# Side-chain preferences of an antibody against a Rhodococcus DUF3263 protein

The site on this Rhodococcus DUF3263 domain-containing protein posed a problem of mixed chemistry. Its largely helical surface interleaved aliphatic and aromatic patches with charged side chains, so an antibody Fv had to cover nonpolar surface without stranding a charge. All structures and binding outcomes here came from computation, and nothing was measured.

Target sequence: MHSISPPDRALVAFAIEWAPYGGADAEDLFIRFGVQRNRFLHLLQAAMTPRPSDLGHLRNLKTTLCNDLLRAWNDTHHSEK

Starting Fv: VH: QVQLVQSGAEVKKPGSSVKVSCKASGGFSSRSAISWVRQAPGQGLEWMGWIIPFLGTANYAQKFQGRVIITADESSNTAYMELNSLKSEDTAVYYCAKFDFYVLEGGKIKPYYALGIWGQGTMVTVSS VL: DIVLTQTPLSLPVSLGDQASISCRSSQSFLKSNRKTLFHWYLQKPGQSPKLLIYKVSNRYSGVPDRFSGSGSGTDFTLKISRVEAEDLGVYFCSQYVVMKGYTFGAGTKLELK

Folding the sequences together gives this model.
Amino acid sequence: MHSISPPDRALVAFAIEWAPYGGADAEDLFIRFGVQRNRFLHLLQAAMTPRPSDLGHLRNLKTTLCNDLLRAWNDTHHSEK
Amino acid sequence: QVQLVQSGAEVKKPGSSVKVSCKASGGFSSRSAISWVRQAPGQGLEWMGWIIPFLGTANYAQKFQGRVIITADESSNTAYMELNSLKSEDTAVYYCAKFDFYVLEGGKIKPYYALGIWGQGTMVTVSS
Amino acid sequence: DIVLTQTPLSLPVSLGDQASISCRSSQSFLKSNRKTLFHWYLQKPGQSPKLLIYKVSNRYSGVPDRFSGSGSGTDFTLKISRVEAEDLGVYFCSQYVVMKGYTFGAGTKLELK
């Protein structure tokens, strides 16, 4: 049982795949999700927020992955919001 | 030390389906994916798709869209590739291979994408 | 579709020779945010492919320094400075394109004359 909803899983997968490049550009992001970068990052953070029922290991995975992704997508060396 | 162990060889009739398993001894990280790659006898390598087991999200090569289903059971550290409507040209060795999208070095994400760990392969023979 | 064209398809050598294998991608990457990574694999007879070079020029763990990779744009090259018997087999280039996945070249068979 995944603690992340199916639409949010697609959003997280997209964020992972683009993370090494500092995130997707605005055109790719809009085509896939219909949102701007700031909105996407808010949705990503919400999707990865541990739920009260998540146990320690899963909470740590969500938190660590979310921090890595937000850091990568906010890297000023690659792209701006 | 991660190791990928695949299910045994299969002989199938045209029109049937095959499901190959791939068990990861070290489990999956949240940024890992399992790719499936096949090789017909005497031929090159063909990428079929990948799955992120943590998410259950799969991506398929266009050639296999609609015929392949890639799934994962995170609790058993196992990925699966099911190929439907088999034809004789589907006779091949099917490999699973693991990659991470990125690695961390000093808090920075560095691209990876390399298929660093491969299963032993599963021969699937399709004959009438 | 992205096509990787390897040349040559067969490369006969003597042990100790320098070997060079080329891979060309059909797709331009200039000004594209669809970034790509180029990798090289070796498949010895009866074995699974093994990673040699990732991200154009980085040697994977345990790969001898006689292997080197280079390239840019759509063209990249694998070189072996001194071929040894353990280097014989089929070499595949590979390209990962974000959102599209992997493509492999047809392979180059490195074999003794």
């Amino acid at each position: 049982m995944h603690s992340i909803s199916p639409p949010d899983r697609a959003l997280v997968a997209f964020a992972i795949e683009w993370a090494p490049y500092g995130g997707a550009d605005a055109e790719d992001l809009f085509i896939r999700f219909g949102v701007q970068r700031n909105r996407f990052l808010h949705l990503l953070q919400a999707a990865m927020t541990p739920r009260p029922s998540d146990l320690g290991h899963l909470r740590n995975l969500k938190t660590t992955l979310c921090n890595d992704l937000l850091r990568a997508w906010n890297d000023t060396h690659h792209s701006e919001k | 030390q991660v190791q990928l162990v695949q299910s045994g060889a299969e002989v199938k009739k045209p029109g049937s389906s095959v499901k190959v398993s791939c068990k990861a001894s070290g489990g999956f990280s949240s940024r890992s994916a399992i790719s499936w790659v096949r090789q017909a006898p005497g031929q090159g390598l063909e990428w079929m798709g990948w799955i992120i087991p943590f998410l259950g999200t799969a991506n398929y090569a266009q050639k296999f869209q609609g015929r392949v289903i890639i799934t994962a059971d995170e609790s058993s550290n196992t990925a699966y590739m099911e190929l439907n409507s088999l034809k004789s040209e589907d006779t091949a060795v099917y490999y699973c291979a693991k990659f991470d999208f990125y690695v961390l070095e000093g808090g920075k994400i560095k691209p990876y994408y390399a298929l660093g760990i491969w299963g032993q392969g599963t021969m699937v023979t399709v004959s009438s | 579709d992205i096509v990787l064209t390897q040349t040559p398809l067969s490369l006969p050598v003597s042990l100790g020779d320098q070997a060079s294998i080329s891979c060309r991608s059909s797709q331009s990457f200039l000004k594209s945010n669809r970034k790509t990574l180029f990798h090289w694999y070796l498949q010895k007879p009866g074995q699974s492919p093994k990673l040699l070079i990732y991200k154009v020029s980085n040697r994977y763990s345990g790969v001898p320094d006689r292997f080197s990779g280079s390239g840019s744009g759509t063209d990249f090259t694998l070189k072996i400075s001194r071929v040894e018997a353990e280097d014989l087999g089929v070499y595949f280039c590979s390209q990962y394109v974000v959102m599209k996945g992997y493509t492999f070249g047809a392979g180059t068979k490195l074999e003794l004359k």

Numbering is sequential along each chain. Antibody residues are marked heavy or light, and unmarked residues belong to the target. Each variant was built on and compared with the reference, the best design up to that point.

## The heavy-chain loops and the target's helices

The first variant was heavy G107W/P111F, in CDR-H3, where the glycine backbone had hydrogen-bonded to R71 and the proline had rested on P20. By prediction, it was likely a wash. The tryptophan kept the backbone bond and the phenylalanine reached A19, P20 and A72, but losses elsewhere, at A13 and E17, may have offset the wider coverage.

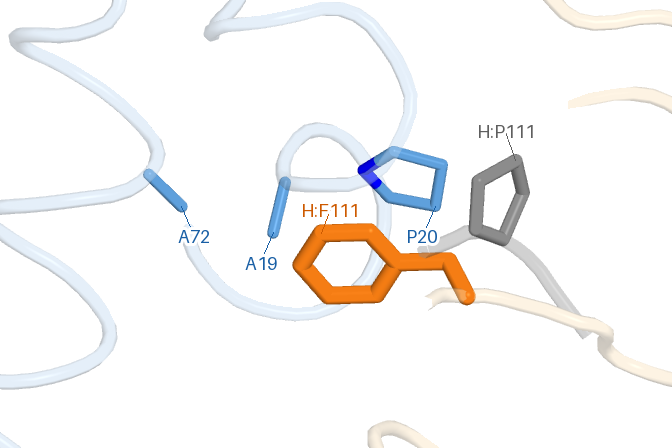
Heavy P111F with target A19, P20 and A72, showing the old side chain in gray, the new one in orange and the target in blue. These views use one predicted model apiece and draw its polar contacts as dashes; the description keeps to bonds found in a majority of the models.

Heavy F54P/light L37Y replaced a CDR-H2 ring that lay against L58, L61 and L65, with a backbone bond to target H2, and a CDR-L1 leucine that grazed Y21. With both mutations, the model had the reference roughly matched as a binder. The proline touched only M1, and the tyrosine brushed E80. The contacts did not explain why leaving the leucine patch cost so little.

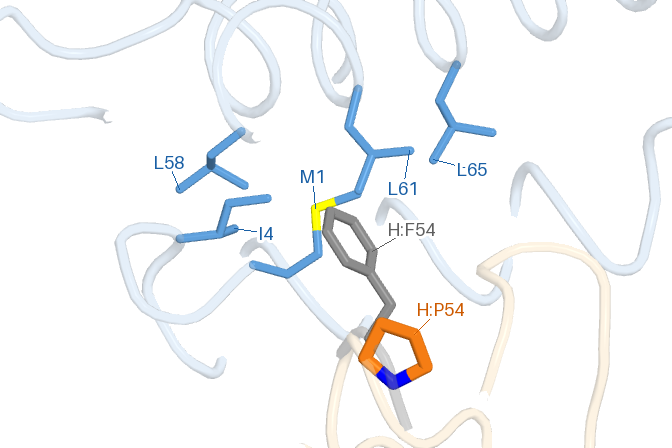
Heavy F54P with target M1, I4, L58, L61 and L65.

Heavy F101L/light Y60H changed a CDR-H3 phenylalanine lying across I16 and E17, along with a CDR-L2 tyrosine that had no lasting contact. Predicted binding went down. The leucine reached only I16, the histidine stayed off the target, and heavy Y102 left A19 and P20. The aromatic ring may have braced the loop as well as covering the helix.

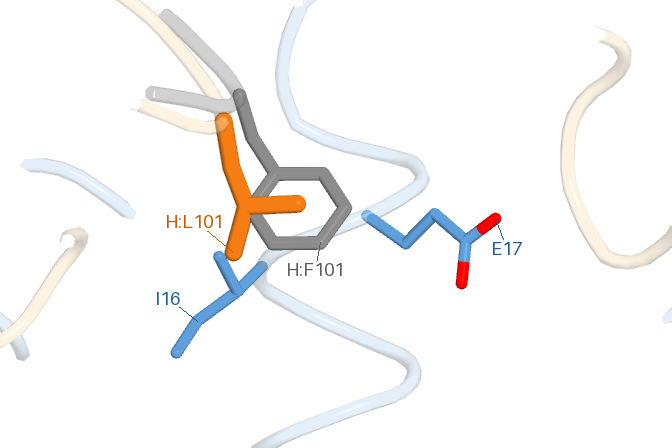
Heavy F101L with target I16 and E17.

Heavy Y112R/Y113D replaced adjacent CDR-H3 tyrosines. The first had no stable contact, while the second bonded to the E17 backbone and covered P20 and Y21. In the computational screen, the pair was predicted to strengthen binding, and it was carried forward in the new reference. The arginine made no stable contact and the aspartate only skimmed Y21, although heavy P111 gained Y21 and heavy Y102 bonded to D68. These modest gains did not clearly explain the result, and neither mutation could be credited alone.

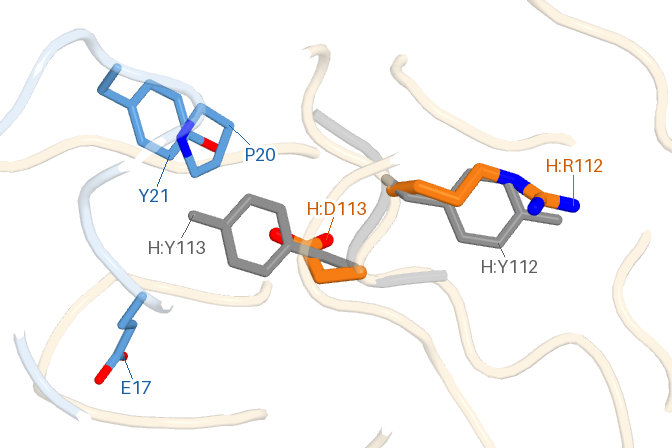
Heavy Y113D and Y112R with target E17, P20 and Y21.

Heavy F54L/Y102R altered the ring on the leucine patch and the tyrosine that covered A19 and P20 and bonded to D68. With these included, the Fv was expected to underperform the reference by a wide margin. The pose shifted, the leucine kept only L61 of the patch while its backbone bonded to S3, and the arginine found no lasting partner. Since proline had been tolerated at heavy 54, placing a charge at nonpolar A19 and P20 was the more plausible cause.

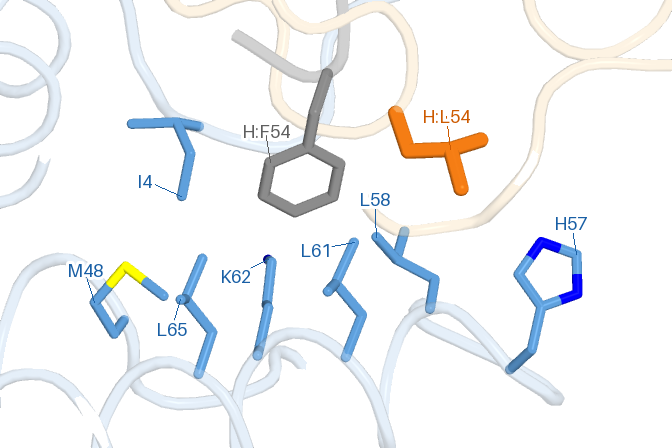
Heavy F54L with target I4, M48, H57, L58, L61, K62 and L65.

## The surface around E17 and Y21

Heavy F101N/light L37W exchanged the ring over I16 and E17 and the leucine at the edge of Y21. The predictions marked it as a likely major setback. The tryptophan settled against Y21, but the asparagine lost steady contact and light Y96 no longer bonded to E17. A short polar side chain probably could not replace the nonpolar cover on I16.

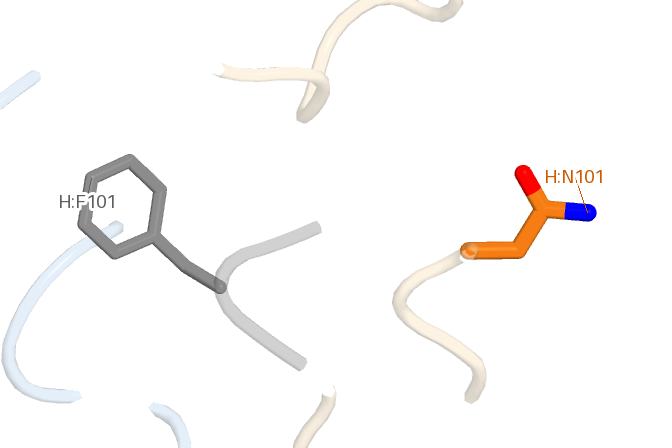
Heavy F101N, with the previous binder overlaid on the new pose and no target residue near enough to draw.

In light N33A/M99H, the CDR-L1 asparagine had only skirted W18, D25 and D28. The CDR-L3 methionine had lain on F14 and W18, its backbone bonded to E17. This variant was modelled to match the reference, more or less. The alanine made no stable contact, while the histidine kept the backbone bond and added another to E17. That bond may have compensated for the lost packing and the loss of light Y96's bond to E17.

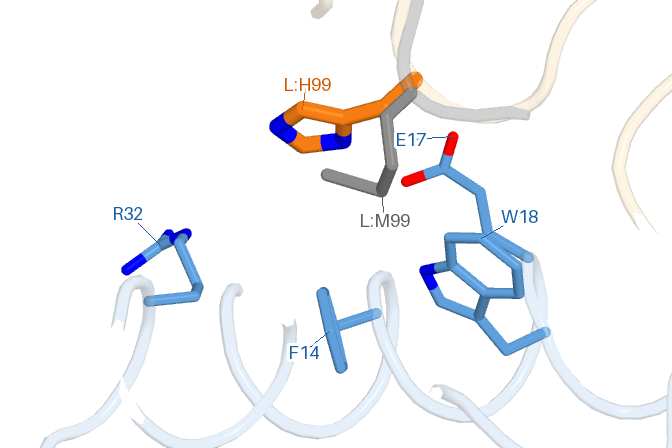
Light M99H with target F14, E17, W18 and R32.

## CDR-H2 and the N-terminal helix

Heavy L55Y/T57D changed a leucine seated on V12 and A13 and a threonine touching A13. Computed binding fell sharply. The tyrosine reached I4, V12, I16 and L65 and made a backbone bond to R9, but heavy F54 lost L65. The large ring may have crowded its neighbour, and the aspartate, still against A13, may have paid to shed water without gaining a salt bridge.

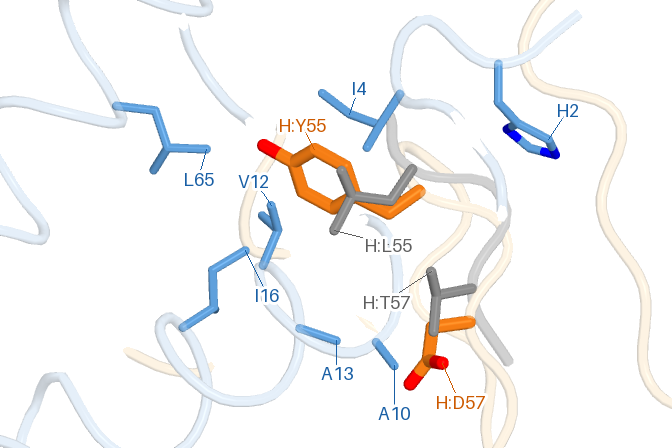
Heavy L55Y and T57D with target H2, I4, A10, V12, A13, I16 and L65.

Heavy L55V/T57Y revisited the same two residues over V12 and A13. The screen predicted stronger binding, and this variant became the reference. The valine fitted against I4, R9 and V12, with a backbone bond to R9. The tyrosine spread over R9, A10 and A13 and hydrogen-bonded to R32. Heavy P53 and F54 also gained backbone bonds to target H2 and S3, respectively. A compact residue beside a broad polar ring apparently seated the loop better, though their contributions were not separated.

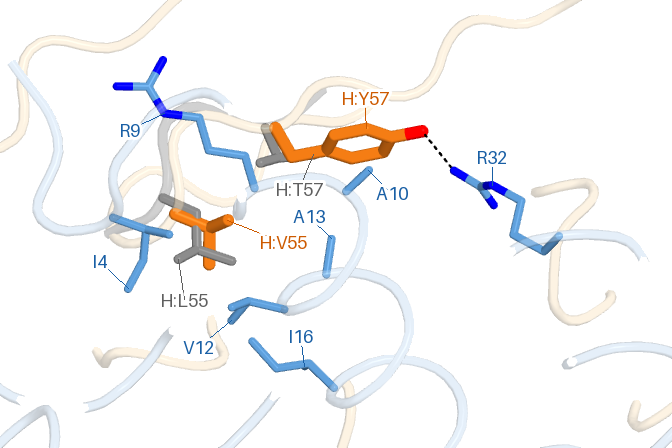
Heavy L55V and T57Y with target I4, R9, A10, V12, A13, I16 and R32.

## The central patch and its flanks

Heavy P111W/light L37K replaced the proline on P20 and Y21 and the leucine that just reached Y21. As long as both were present, the Fv was predicted to trail the reference. The tryptophan extended over A19, P20, A72 and E80, and the lysine bonded to the K81 backbone. However, heavy Y57 lost R32 and heavy F101 lost E17, suggesting that engaging the target's tail disturbed more useful contacts.

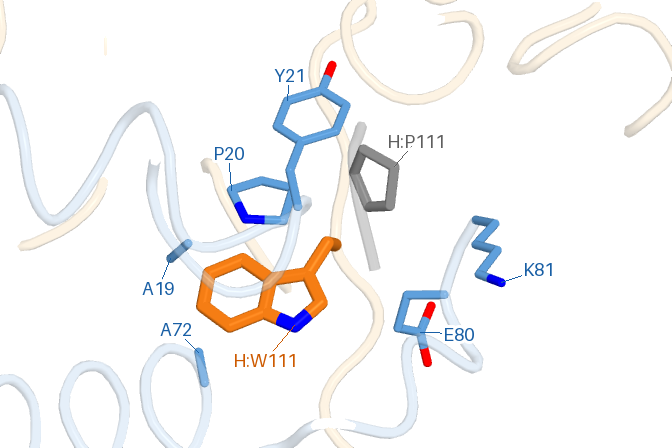
Heavy P111W with target A19, P20, Y21, A72, E80 and K81.

Heavy Y57N/F101T removed two rings, one spanning R9, A10, A13 and R32, the other I16 and E17. In the model, this was likely a severe setback. The asparagine retained only R9 and A13, the threonine retained only I16, and light Y96 came away from E17. Both replacements were probably too small to cover the helix.

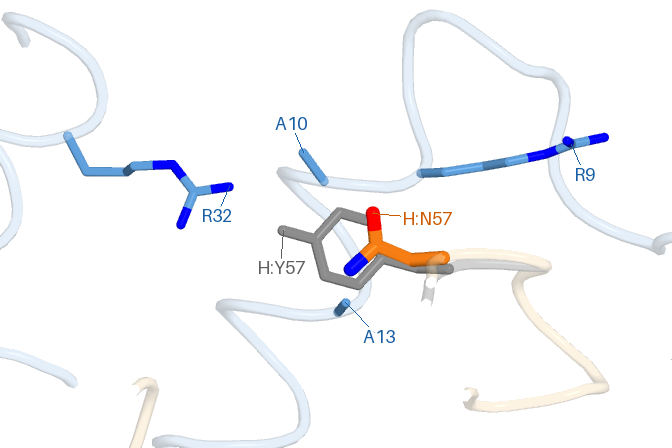
Heavy Y57N with target R9, A10, A13 and R32.

Heavy P53Y/V55Y changed the proline whose backbone bonded to target H2 and the valine nestled among I4, R9 and V12. The reference was predicted to remain by far the better binder. Heavy Y53 had no lasting contact. Heavy Y55 reached M1, I4, I16 and L65, but heavy F54 lost its backbone pairing with S3. Added bulk and the missing proline may both have distorted the turn.

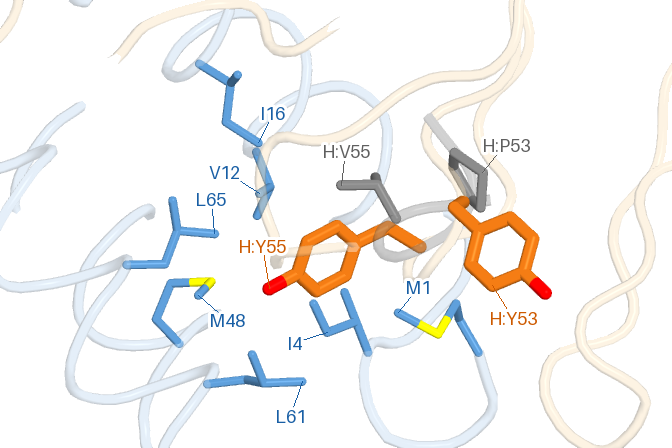
Heavy V55Y and P53Y with target M1, I4, V12, I16, M48, L61 and L65.

Heavy R31H/I52F altered a CDR-H1 arginine that grazed I16 and a CDR-H2 isoleucine set against A13 and I16. Predicted binding dropped steeply. Both new residues kept the same partners, so the contacts offered little explanation. A rigid ring may have fitted poorly in the isoleucine's space, or the arginine's charge may have mattered.

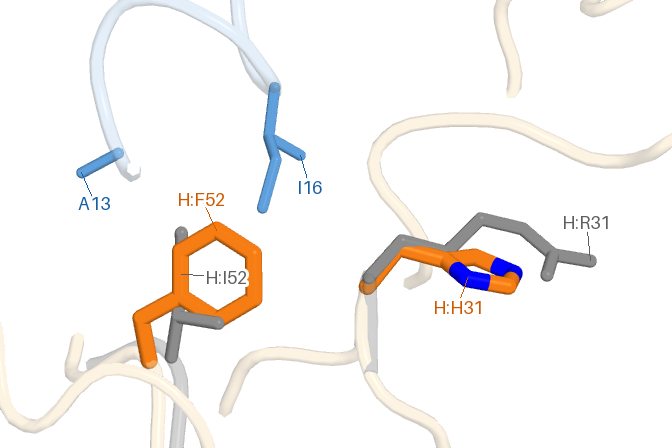
Heavy I52F and R31H with target A13 and I16.

## The periphery and the E17 core

Heavy L104D/light L37M replaced two leucines with only glancing contacts, at D68 and Y21, respectively. Computation left binding essentially unchanged. The methionine packed against Y21, and the aspartate formed a salt bridge with R71 but also sat near D68. Attraction and repulsion plausibly cancelled.

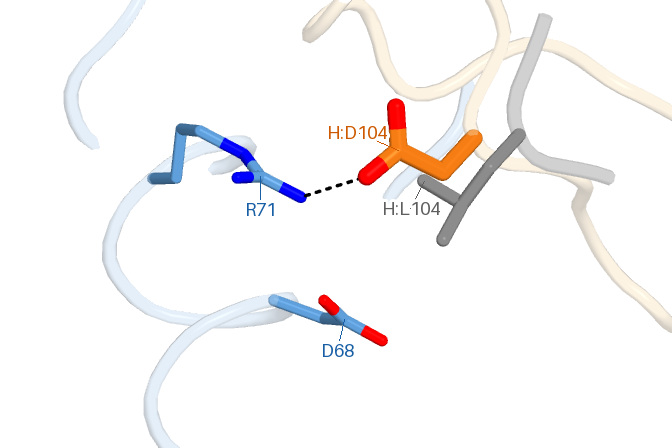
Heavy L104D with target D68 and R71.

Heavy P111L/light N33K changed the proline on P20 and Y21 and an asparagine that now hydrogen-bonded to D25. With this pair, the Fv was expected to track the reference closely. The leucine covered the same residues, consistent with a position that accepted several nonpolar shapes. The lysine only brushed Y21 and D25 and formed no salt bridge.

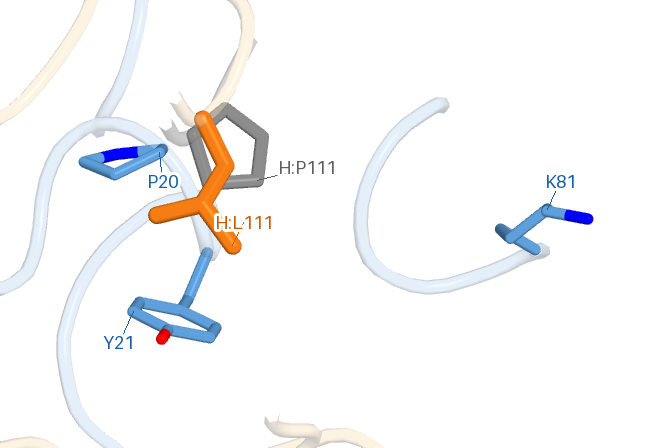
Heavy P111L with target P20, Y21 and K81.

Heavy F101Y/light V97A added a hydroxyl to the ring over I16 and E17 and shortened a CDR-L3 valine at the fringe of E17. It was predicted to be a setback. The tyrosine kept both partners, but the alanine lost touch, light Y96 lost its E17 bond and heavy I52 left I16. Either mutation could have unsettled the packing around the glutamate.

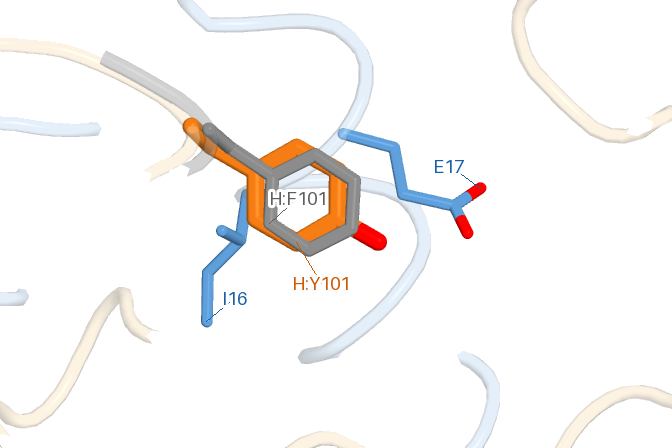
Heavy F101Y with target I16 and E17.

## The assembled interface

The best design overall carried heavy L55V/T57Y/Y112R/Y113D. It had a confidently modelled interface and was predicted to bind far better than the starting Fv.

Final Fv: VH: QVQLVQSGAEVKKPGSSVKVSCKASGGFSSRSAISWVRQAPGQGLEWMGWIIPFVGYANYAQKFQGRVIITADESSNTAYMELNSLKSEDTAVYYCAKFDFYVLEGGKIKPRDALGIWGQGTMVTVSS VL: DIVLTQTPLSLPVSLGDQASISCRSSQSFLKSNRKTLFHWYLQKPGQSPKLLIYKVSNRYSGVPDRFSGSGSGTDFTLKISRVEAEDLGVYFCSQYVVMKGYTFGAGTKLELK

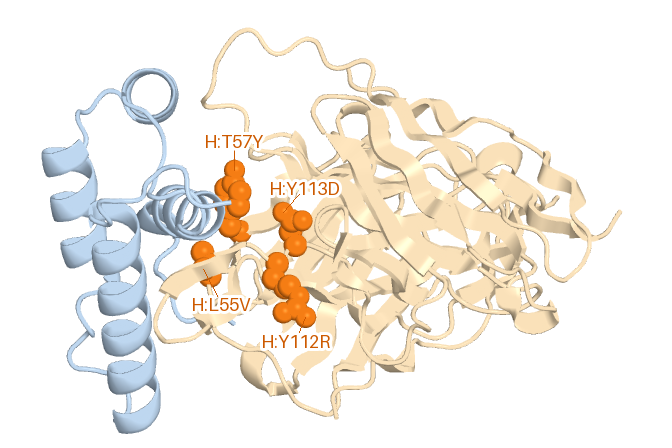
The final complex, with the target in pale blue, the binder in pale orange and side chains differing from the start as orange spheres.

The predictions favored close nonpolar coverage of the helix from R9 to E17. This meant isoleucine at heavy 52, a compact valine at heavy 55, and a tyrosine at heavy 57 long enough to reach R32. Phenylalanine was preferred at heavy 101, where every replacement accompanied weaker predicted binding, though always alongside a second mutation.

Around this core, heavy P53 and F54 made backbone bonds to the target's N-terminus, and heavy Y102, I109 and P111 supplied nonpolar cover for P20. Light Y96 and the light M99 backbone hydrogen-bonded to E17, while light V98 covered W18 and Y21. The favored design also carried arginine and aspartate at heavy 112 and 113, for reasons the contacts left unclear.

The predictions argued against variants with tyrosine at heavy 55, added rings at heavy 52 or 53, small polar residues at heavy 57 or 101, or arginine at heavy 102. Extra contacts toward R71 or the target's tail brought no predicted gain.